Biochemist: The target is a ferredoxin from Actinomycetota, or possibly one domain of it. The site combines partly acidic loops with neighbouring helix and strand residues, and the binder is an antibody Fv.

Target: MMQIRTEGEDWVSLIVDEDRCIGIGQCELLEPEVFQLGDEDAISRVVDGAGLPRARALEVADRCPSSAISVAE

Starting binder: VH: QVQLQESGPGLVAPSQSLSITCTVSGFSLTGKNINWVRQPPGKGLEWLGMIIAKGETYYNSALKSRLSISKDNSKSQVFLKMNSLHTDDTARYYCARDRLGSFDYWGQGTTVTVSS VL: DIVLTQSPASLSASVGETVTITCRASGNARKDVAWYQQKQGKSPQLLVYYADNLEDGVPSRFSGSGSGTQYSLKINSLQPDDFGSYYCQHQEGTTWTFGGGTKLEIK

Structural biologist: Every structure and outcome here is a computational prediction, not a measurement. Numbering runs sequentially along each chain; H: and L: mark the binder's heavy and light chains, and target residues have no prefix. Each step mutates the reference, the best design so far.

Biochemist: H:Asp98, in CDR-H3, grazes Ile24. Does H:Asp98 to Leu weaken the interaction?

Structural biologist: No, the predicted interaction tightens, and this becomes the reference. H:Leu98 and H:Met50 now pack against Ile24, whose backbone hydrogen bond passes from H:Leu100 to H:Gly101. A hydrocarbon probably suits that nonpolar neighbour better than a carboxylate does.

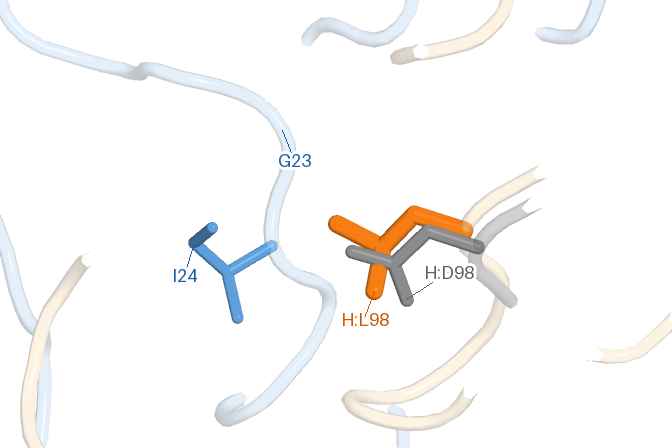
H:Asp98 to Leu near Gly23 and Ile24, with the old side chain gray, the new orange and the target blue. Only one of the repeated predictions is pictured each time, with dashes for its possible hydrogen bonds; only those that persist from model to model count as bonds in the text.

Biochemist: L:Asp32, in CDR-L1, hydrogen-bonds to Gln26 and forms a salt bridge with Arg63. How would you categorise L:Asp32 to Tyr?

Structural biologist: Affinity-reducing in the prediction, so it is dropped. Tyrosine hydrogen-bonds to both partners and rests against Gln26, which also gains a bond from L:Gln91. The salt bridge goes, but the ring's bulk may be the larger problem.

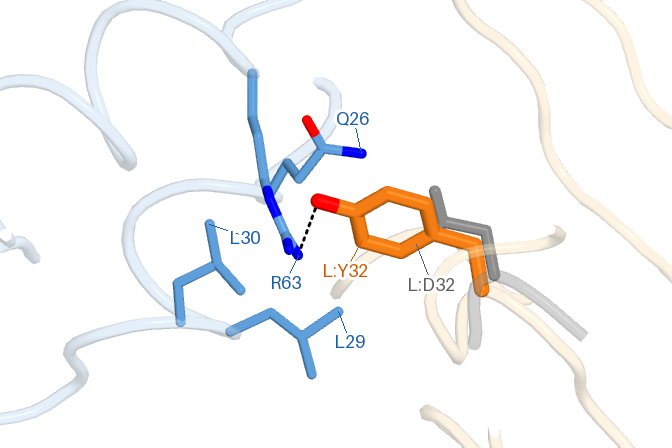
L:Asp32 to Tyr near Gln26 and Arg63.

Biochemist: H:Gly31, in CDR-H1, skims the stretch from Gly38 to Ala42. How does binding shift, if at all, with H:Gly31 to Ala?

Structural biologist: Predicted binding shifts downward, and glycine stays. Alanine packs against Glu40, but H:Thr30 and H:Asn33 lose hydrogen bonds to the Glu40 and Gly23 backbones, and H:Lys32 loses its salt bridge with Asp39. Even a methyl seems to crowd this loop.

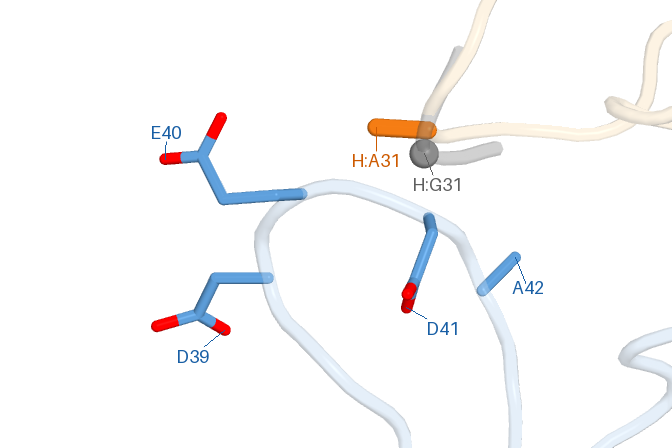
H:Gly31 to Ala beside Asp39 to Ala42.

Biochemist: H:Leu98 packs against Ile24, H:Gly101 bonds to its backbone, and L:Arg30 lies against Arg63, hydrogen-bonding through backbone. Tell me whether H:Leu98 to Phe, H:Gly101 to Val and L:Arg30 to Tyr affect binding.

Structural biologist: They seem to: predicted binding weakens greatly, so none is kept. Phenylalanine still meets Ile24, though H:Met50 no longer does. Valine keeps the backbone bond and reaches Gln26 and Leu29, while tyrosine only packs against Arg63. No single mutation can be blamed.

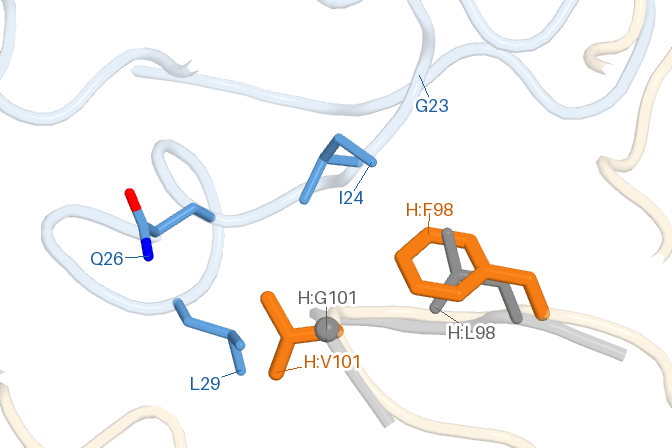
H:Gly101 to Val and H:Leu98 to Phe near Ile24, Gln26 and Leu29.

Biochemist: L:Arg30's contact with Arg63 puts like charges together. How would you characterise the impact of L:Arg30 to His on the bound state?

Structural biologist: The modelled bound state is destabilised, and arginine stays. Histidine keeps the packing but loses the hydrogen bond. Arginine's reach and bonding apparently outweigh the repulsion.

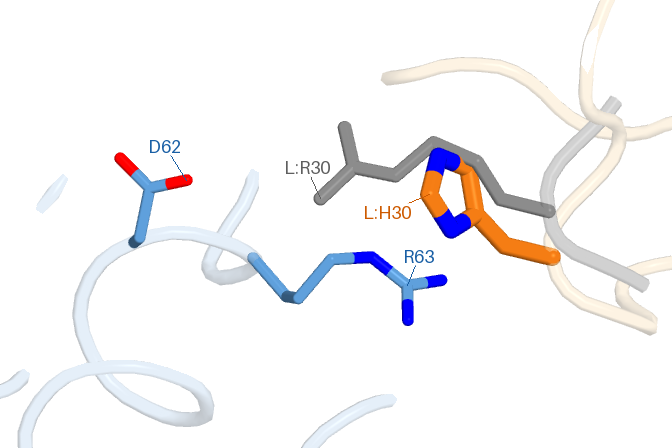
L:Arg30 to His near Asp62 and Arg63.

Biochemist: H:Gly31 skims the acidic loop, H:Lys32 pairs with Asp39, and L:Gln91 brushes Ile24, Gln26 and Pro65. Do H:Gly31 to Ala, H:Lys32 to Tyr and L:Gln91 to Val weaken the interaction?

Structural biologist: Yes, the predicted loss is large, and the reference stands. Alanine meets Glu40, tyrosine and valine find no stable partner, and H:Asn33 releases Gly23. Crowding and the missing charge pair may both contribute.

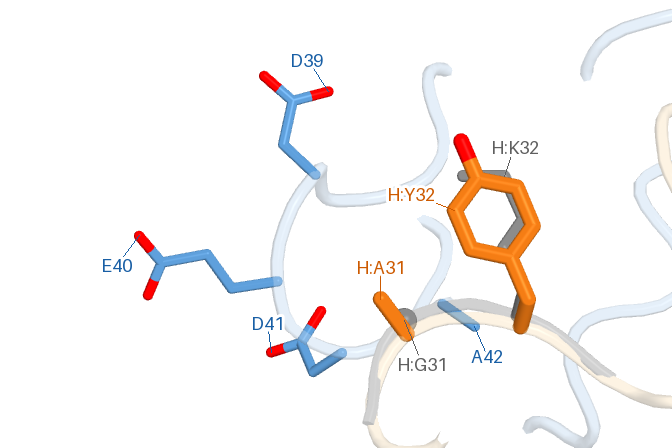
H:Gly31 to Ala and H:Lys32 to Tyr beside Asp39 and Glu40.

Biochemist: L:Arg30 and L:Asp32 engage Arg63, the latter also Gln26, while L:Gly93 grazes Ile24 and Pro65. Categorise L:Arg30 to Glu, L:Asp32 to His and L:Gly93 to Phe.

Structural biologist: Strongly affinity-reducing, as computed, so all are discarded. Histidine keeps a bond to Gln26 and phenylalanine packs against Pro65, but glutamate hardly reaches Arg63 despite its opposite charge. The loosened hold there may matter.

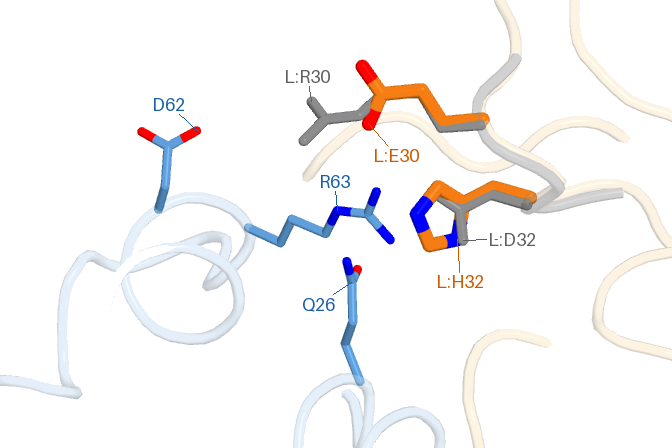
L:Asp32 to His and L:Arg30 to Glu near Gln26, Asp62 and Arg63.

Biochemist: L:Tyr50, in CDR-L2, covers Leu29 and Leu30 on a target helix. Could you tell me how binding shifts with L:Tyr50 to Ile?

Structural biologist: Sharply downward in the prediction, so tyrosine remains. Isoleucine contacts only Leu29. Being hydrophobic is apparently insufficient; spanning both leucines seems to take a broad ring.

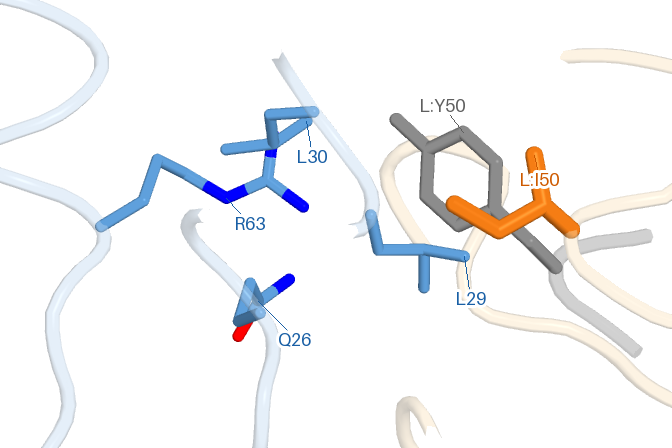
L:Tyr50 to Ile near Leu29 and Leu30.

Biochemist: H:Thr30 bonds to the Glu40 backbone, H:Lys32 pairs with Asp39, and H:Leu98 meets Ile24. Do H:Thr30 to Ala, H:Lys32 to Phe and H:Leu98 to Asn affect binding?

Structural biologist: They appear to: modelled binding weakens, and the reference holds. Alanine and phenylalanine make only glancing contacts. Asparagine bonds to the Ile24 backbone, but H:Met50's packing disappears. The new bond probably cannot repay those losses.

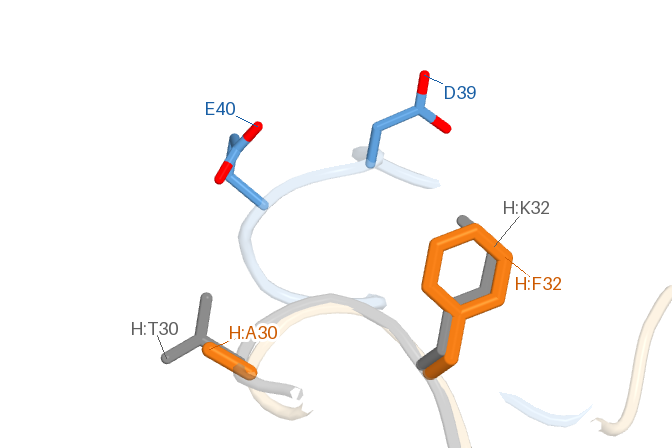
H:Thr30 to Ala and H:Lys32 to Phe near Asp39 and Glu40.

Biochemist: H:Lys54, in CDR-H2, bonds to the backbones of Glu18, Asp19 and Cys21 and packs against Ile43. H:Gly31 borders the acidic loop, and L:Tyr50 covers the leucines. What do H:Gly31 to Arg, H:Lys54 to Ser and L:Tyr50 to Leu do to the bound state?

Structural biologist: They are predicted to destabilise it severely and are dropped. No reliable binding arrangement emerges, so contacts cannot tell us why.

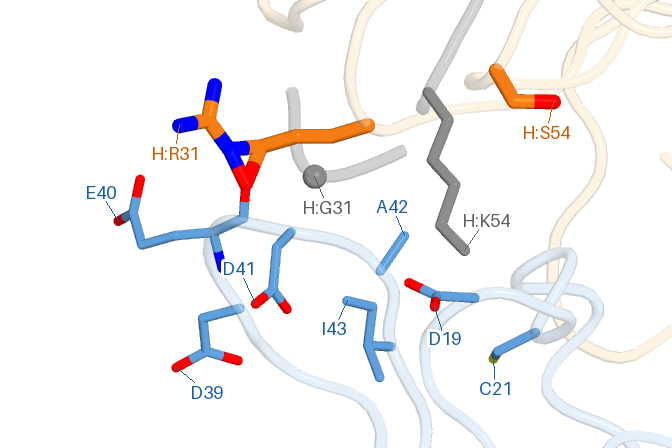
H:Gly31 to Arg and H:Lys54 to Ser, with Asp19, Cys21, Glu40 and Ile43.

Biochemist: H:Tyr58 grazes Ile22, L:Asp32 engages Gln26 and Arg63, and L:Asn53 brushes Leu29. Do H:Tyr58 to Phe, L:Asp32 to Asn and L:Asn53 to Arg weaken the interaction?

Structural biologist: No, it is predicted to tighten, and all three enter the reference. Phenylalanine still grazes Ile22, asparagine keeps the Gln26 bond without the salt bridge, and arginine bonds to the Leu29 backbone. That added bond may help, but none of the mutations is isolated.

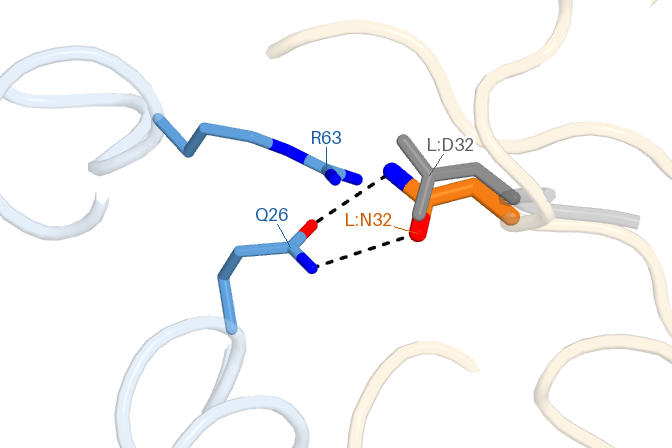
L:Asp32 to Asn near Gln26 and Arg63.

Biochemist: H:Ile52 packs against Ile22, and L:Arg30 bonds to Arg63. How do you classify H:Ile52 to Leu with L:Arg30 to Ile?

Structural biologist: As markedly affinity-reducing in the model; neither is kept. Both still pack against their partners, but the Arg63 hydrogen bond is gone. Losing it or changing the branching beside Ile22 could be responsible.

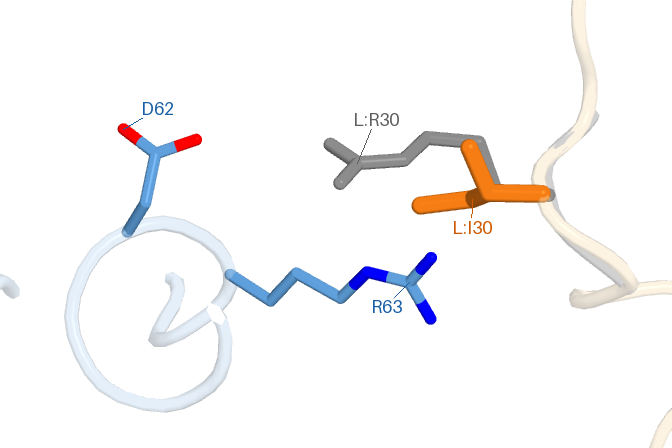
L:Arg30 to Ile near Asp62 and Arg63.

Biochemist: H:Ile52 meets Ile22, H:Leu98 meets Ile24, and H:Leu100 lies against Gly25, Glu28 and Leu29. How does binding shift with H:Ile52 to Tyr, H:Leu98 to Asn and H:Leu100 to Ile?

Structural biologist: Predicted binding falls steeply, leaving the reference unchanged. The complex is too uncertain for reading contacts, though altering so much nonpolar packing at once is a plausible cause.

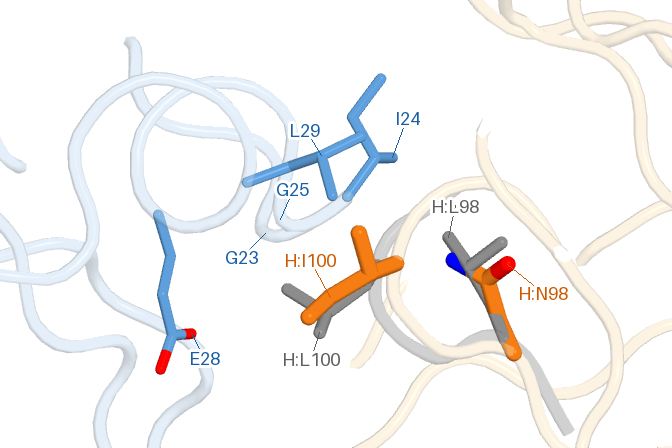
H:Leu100 to Ile and H:Leu98 to Asn, with Ile24, Gly25, Glu28 and Leu29.

Biochemist: H:Lys32 pairs with Asp39, H:Lys54 holds the Glu18 loop, and framework residue L:Tyr49 packs against Leu29. Tell me whether H:Lys32 to Gly, H:Lys54 to Thr and L:Tyr49 to Phe affect binding.

Structural biologist: Apparently so: computed binding is much weaker, and they are set aside. Phenylalanine retains Leu29 and H:Gly31 gains a backbone bond to Glu40, but glycine and threonine make no lasting contact, and H:Met50 leaves Ile24. Both probably lack the lysines' reach and charge.

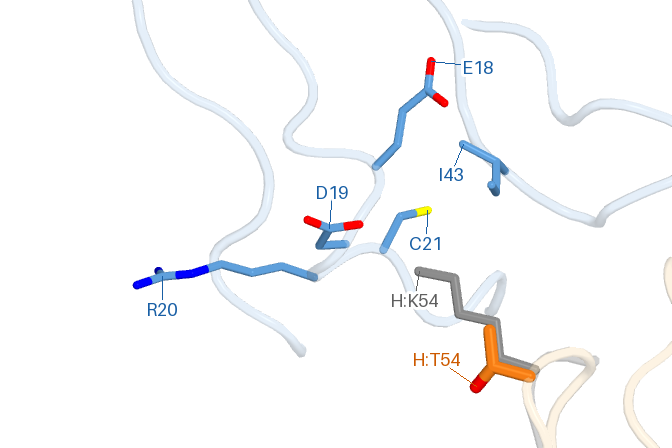
H:Lys54 to Thr near Glu18, Asp19, Cys21 and Ile43.

Biochemist: H:Gly101 bonds to the Ile24 backbone, and L:Gln91 brushes Ile24, Gln26 and Pro65. What impact do H:Gly101 to Thr and L:Gln91 to Pro have on the bound state?

Structural biologist: The modelled bound state is stabilised, making this the reference. Threonine keeps the bond and packs against Gln26 and Leu29, proline has no steady partner, and L:Arg30 gains a salt bridge with Asp62. Valine made the same contacts as threonine in a poorer design, so that packing alone cannot explain the gain.

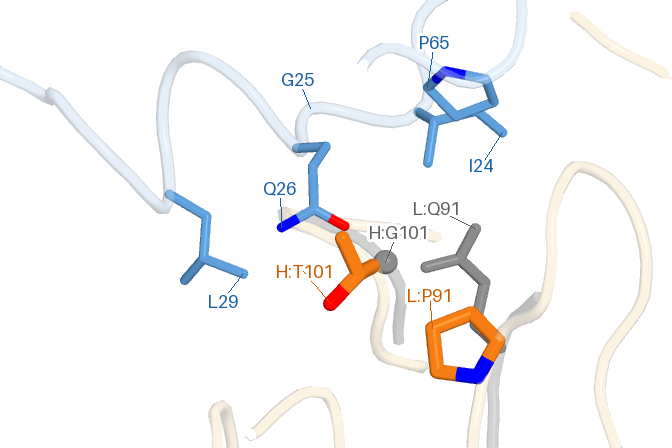
H:Gly101 to Thr and L:Gln91 to Pro near Ile24, Gln26, Leu29 and Pro65.

Biochemist: H:Gly31 skims the acidic loop, H:Lys32 pairs with Asp39, and L:Thr94 grazes Ile22. Do H:Gly31 to Ala, H:Lys32 to Arg and L:Thr94 to Asp weaken the interaction?

Structural biologist: Yes, in the prediction, so the reference stays. Alanine meets Glu40 and H:Thr101 gains Ile24 packing, but H:Thr30 loses its bond. Aspartate makes only slight contacts, and arginine forms no salt bridge. Charge seemingly needs the proper geometry too.

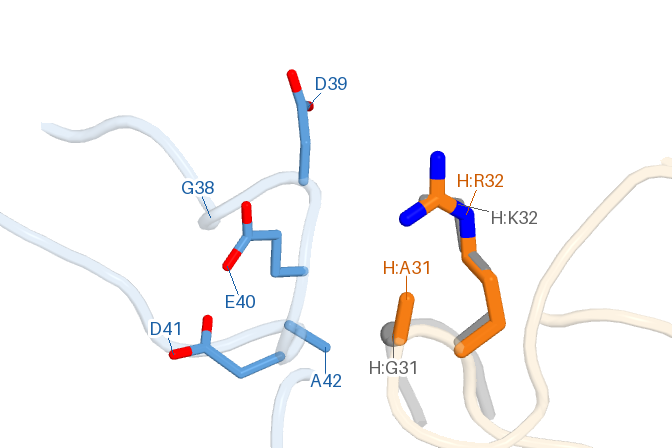
H:Gly31 to Ala and H:Lys32 to Arg beside Gly38 to Ala42.

Biochemist: H:Gly31 borders Asp39 and Glu40, while L:Arg30 engages Asp62 and Arg63. Categorise H:Gly31 to Gln with L:Arg30 to Asp.

Structural biologist: Strongly affinity-reducing, by prediction; both are dropped. Glutamine bonds to the Asp39 backbone and packs against Glu40, while H:Thr30 and H:Lys32 lose their bonds. Aspartate pairs with Arg63, giving up Asp62. The new contacts probably displace more useful ones.

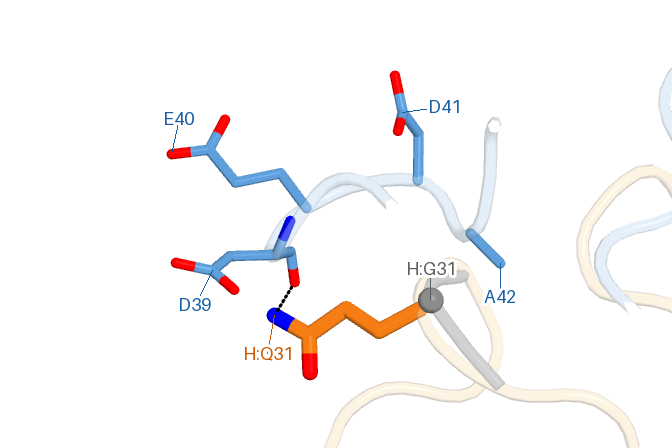
H:Gly31 to Gln beside Asp39 and Glu40.

Biochemist: H:Lys32 pairs with Asp39, and L:Asn32 bonds to Gln26. How does binding shift with H:Lys32 to Ile and L:Asn32 to Leu?

Structural biologist: Far downward, as modelled, so neither is adopted. Isoleucine finds no stable partner and leucine only brushes the target. H:Thr101 gains Ile24 packing, but H:Met50 loses it and L:Arg30 releases Asp62. Hydrocarbons cannot supply the polar bonds these positions seem to need.

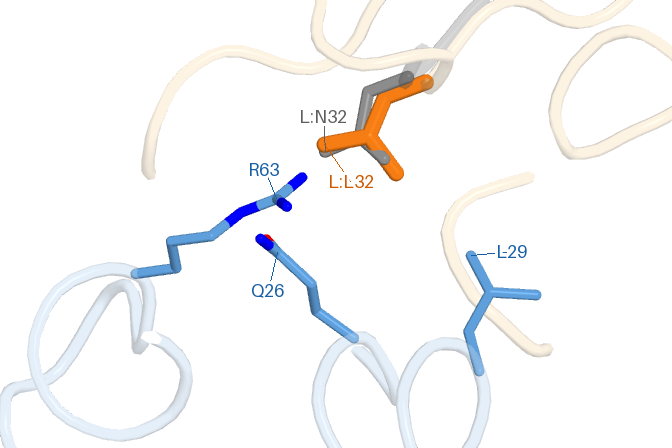
L:Asn32 to Leu near Gln26, Leu29 and Arg63.

Biochemist: Which design is best overall?

Structural biologist: The one carrying H:Phe58, H:Leu98, H:Thr101, L:Asn32, L:Arg53 and L:Pro91. Its interface is confidently modelled, and its predicted binding far exceeds the starting design's.

Final binder: VH: QVQLQESGPGLVAPSQSLSITCTVSGFSLTGKNINWVRQPPGKGLEWLGMIIAKGETFYNSALKSRLSISKDNSKSQVFLKMNSLHTDDTARYYCARLRLTSFDYWGQGTTVTVSS VL: DIVLTQSPASLSASVGETVTITCRASGNARKNVAWYQQKQGKSPQLLVYYADRLEDGVPSRFSGSGSGTQYSLKINSLQPDDFGSYYCQHPEGTTWTFGGGTKLEIK

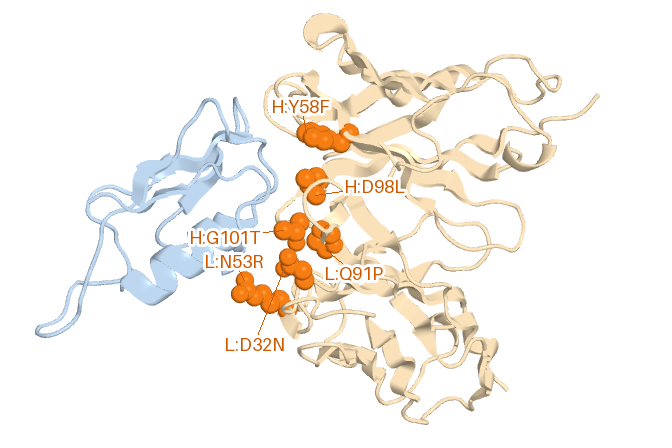
The final complex, target pale blue and binder pale orange, with changed side chains as orange spheres.

Biochemist: What does this target want from a binder?

Structural biologist: The predictions favor a nonpolar centre: H:Leu98, H:Met50 and L:Trp96 around Ile24, and H:Ile52 and H:Phe58 against Ile22. H:Leu100, H:Thr101 and L:Tyr49 cover Leu29, with the ring of L:Tyr50 extending to Leu30.

Around that, they favor long, positive side chains: H:Lys32 for Asp39, H:Lys54 and L:Arg53 for exposed backbone, and L:Arg30 for Asp62 and Arg63. Compact polar residues supply further hydrogen bonds: H:Thr30 to Glu40, H:Asn33 to Ile22 and Gly23, and L:Asn32 to Gln26.

They disfavor a side chain in place of H:Gly31, a ring in place of L:Asn32, and replacing L:Arg30 or L:Tyr50. The case for the lysines is less direct, since they change only alongside other mutations.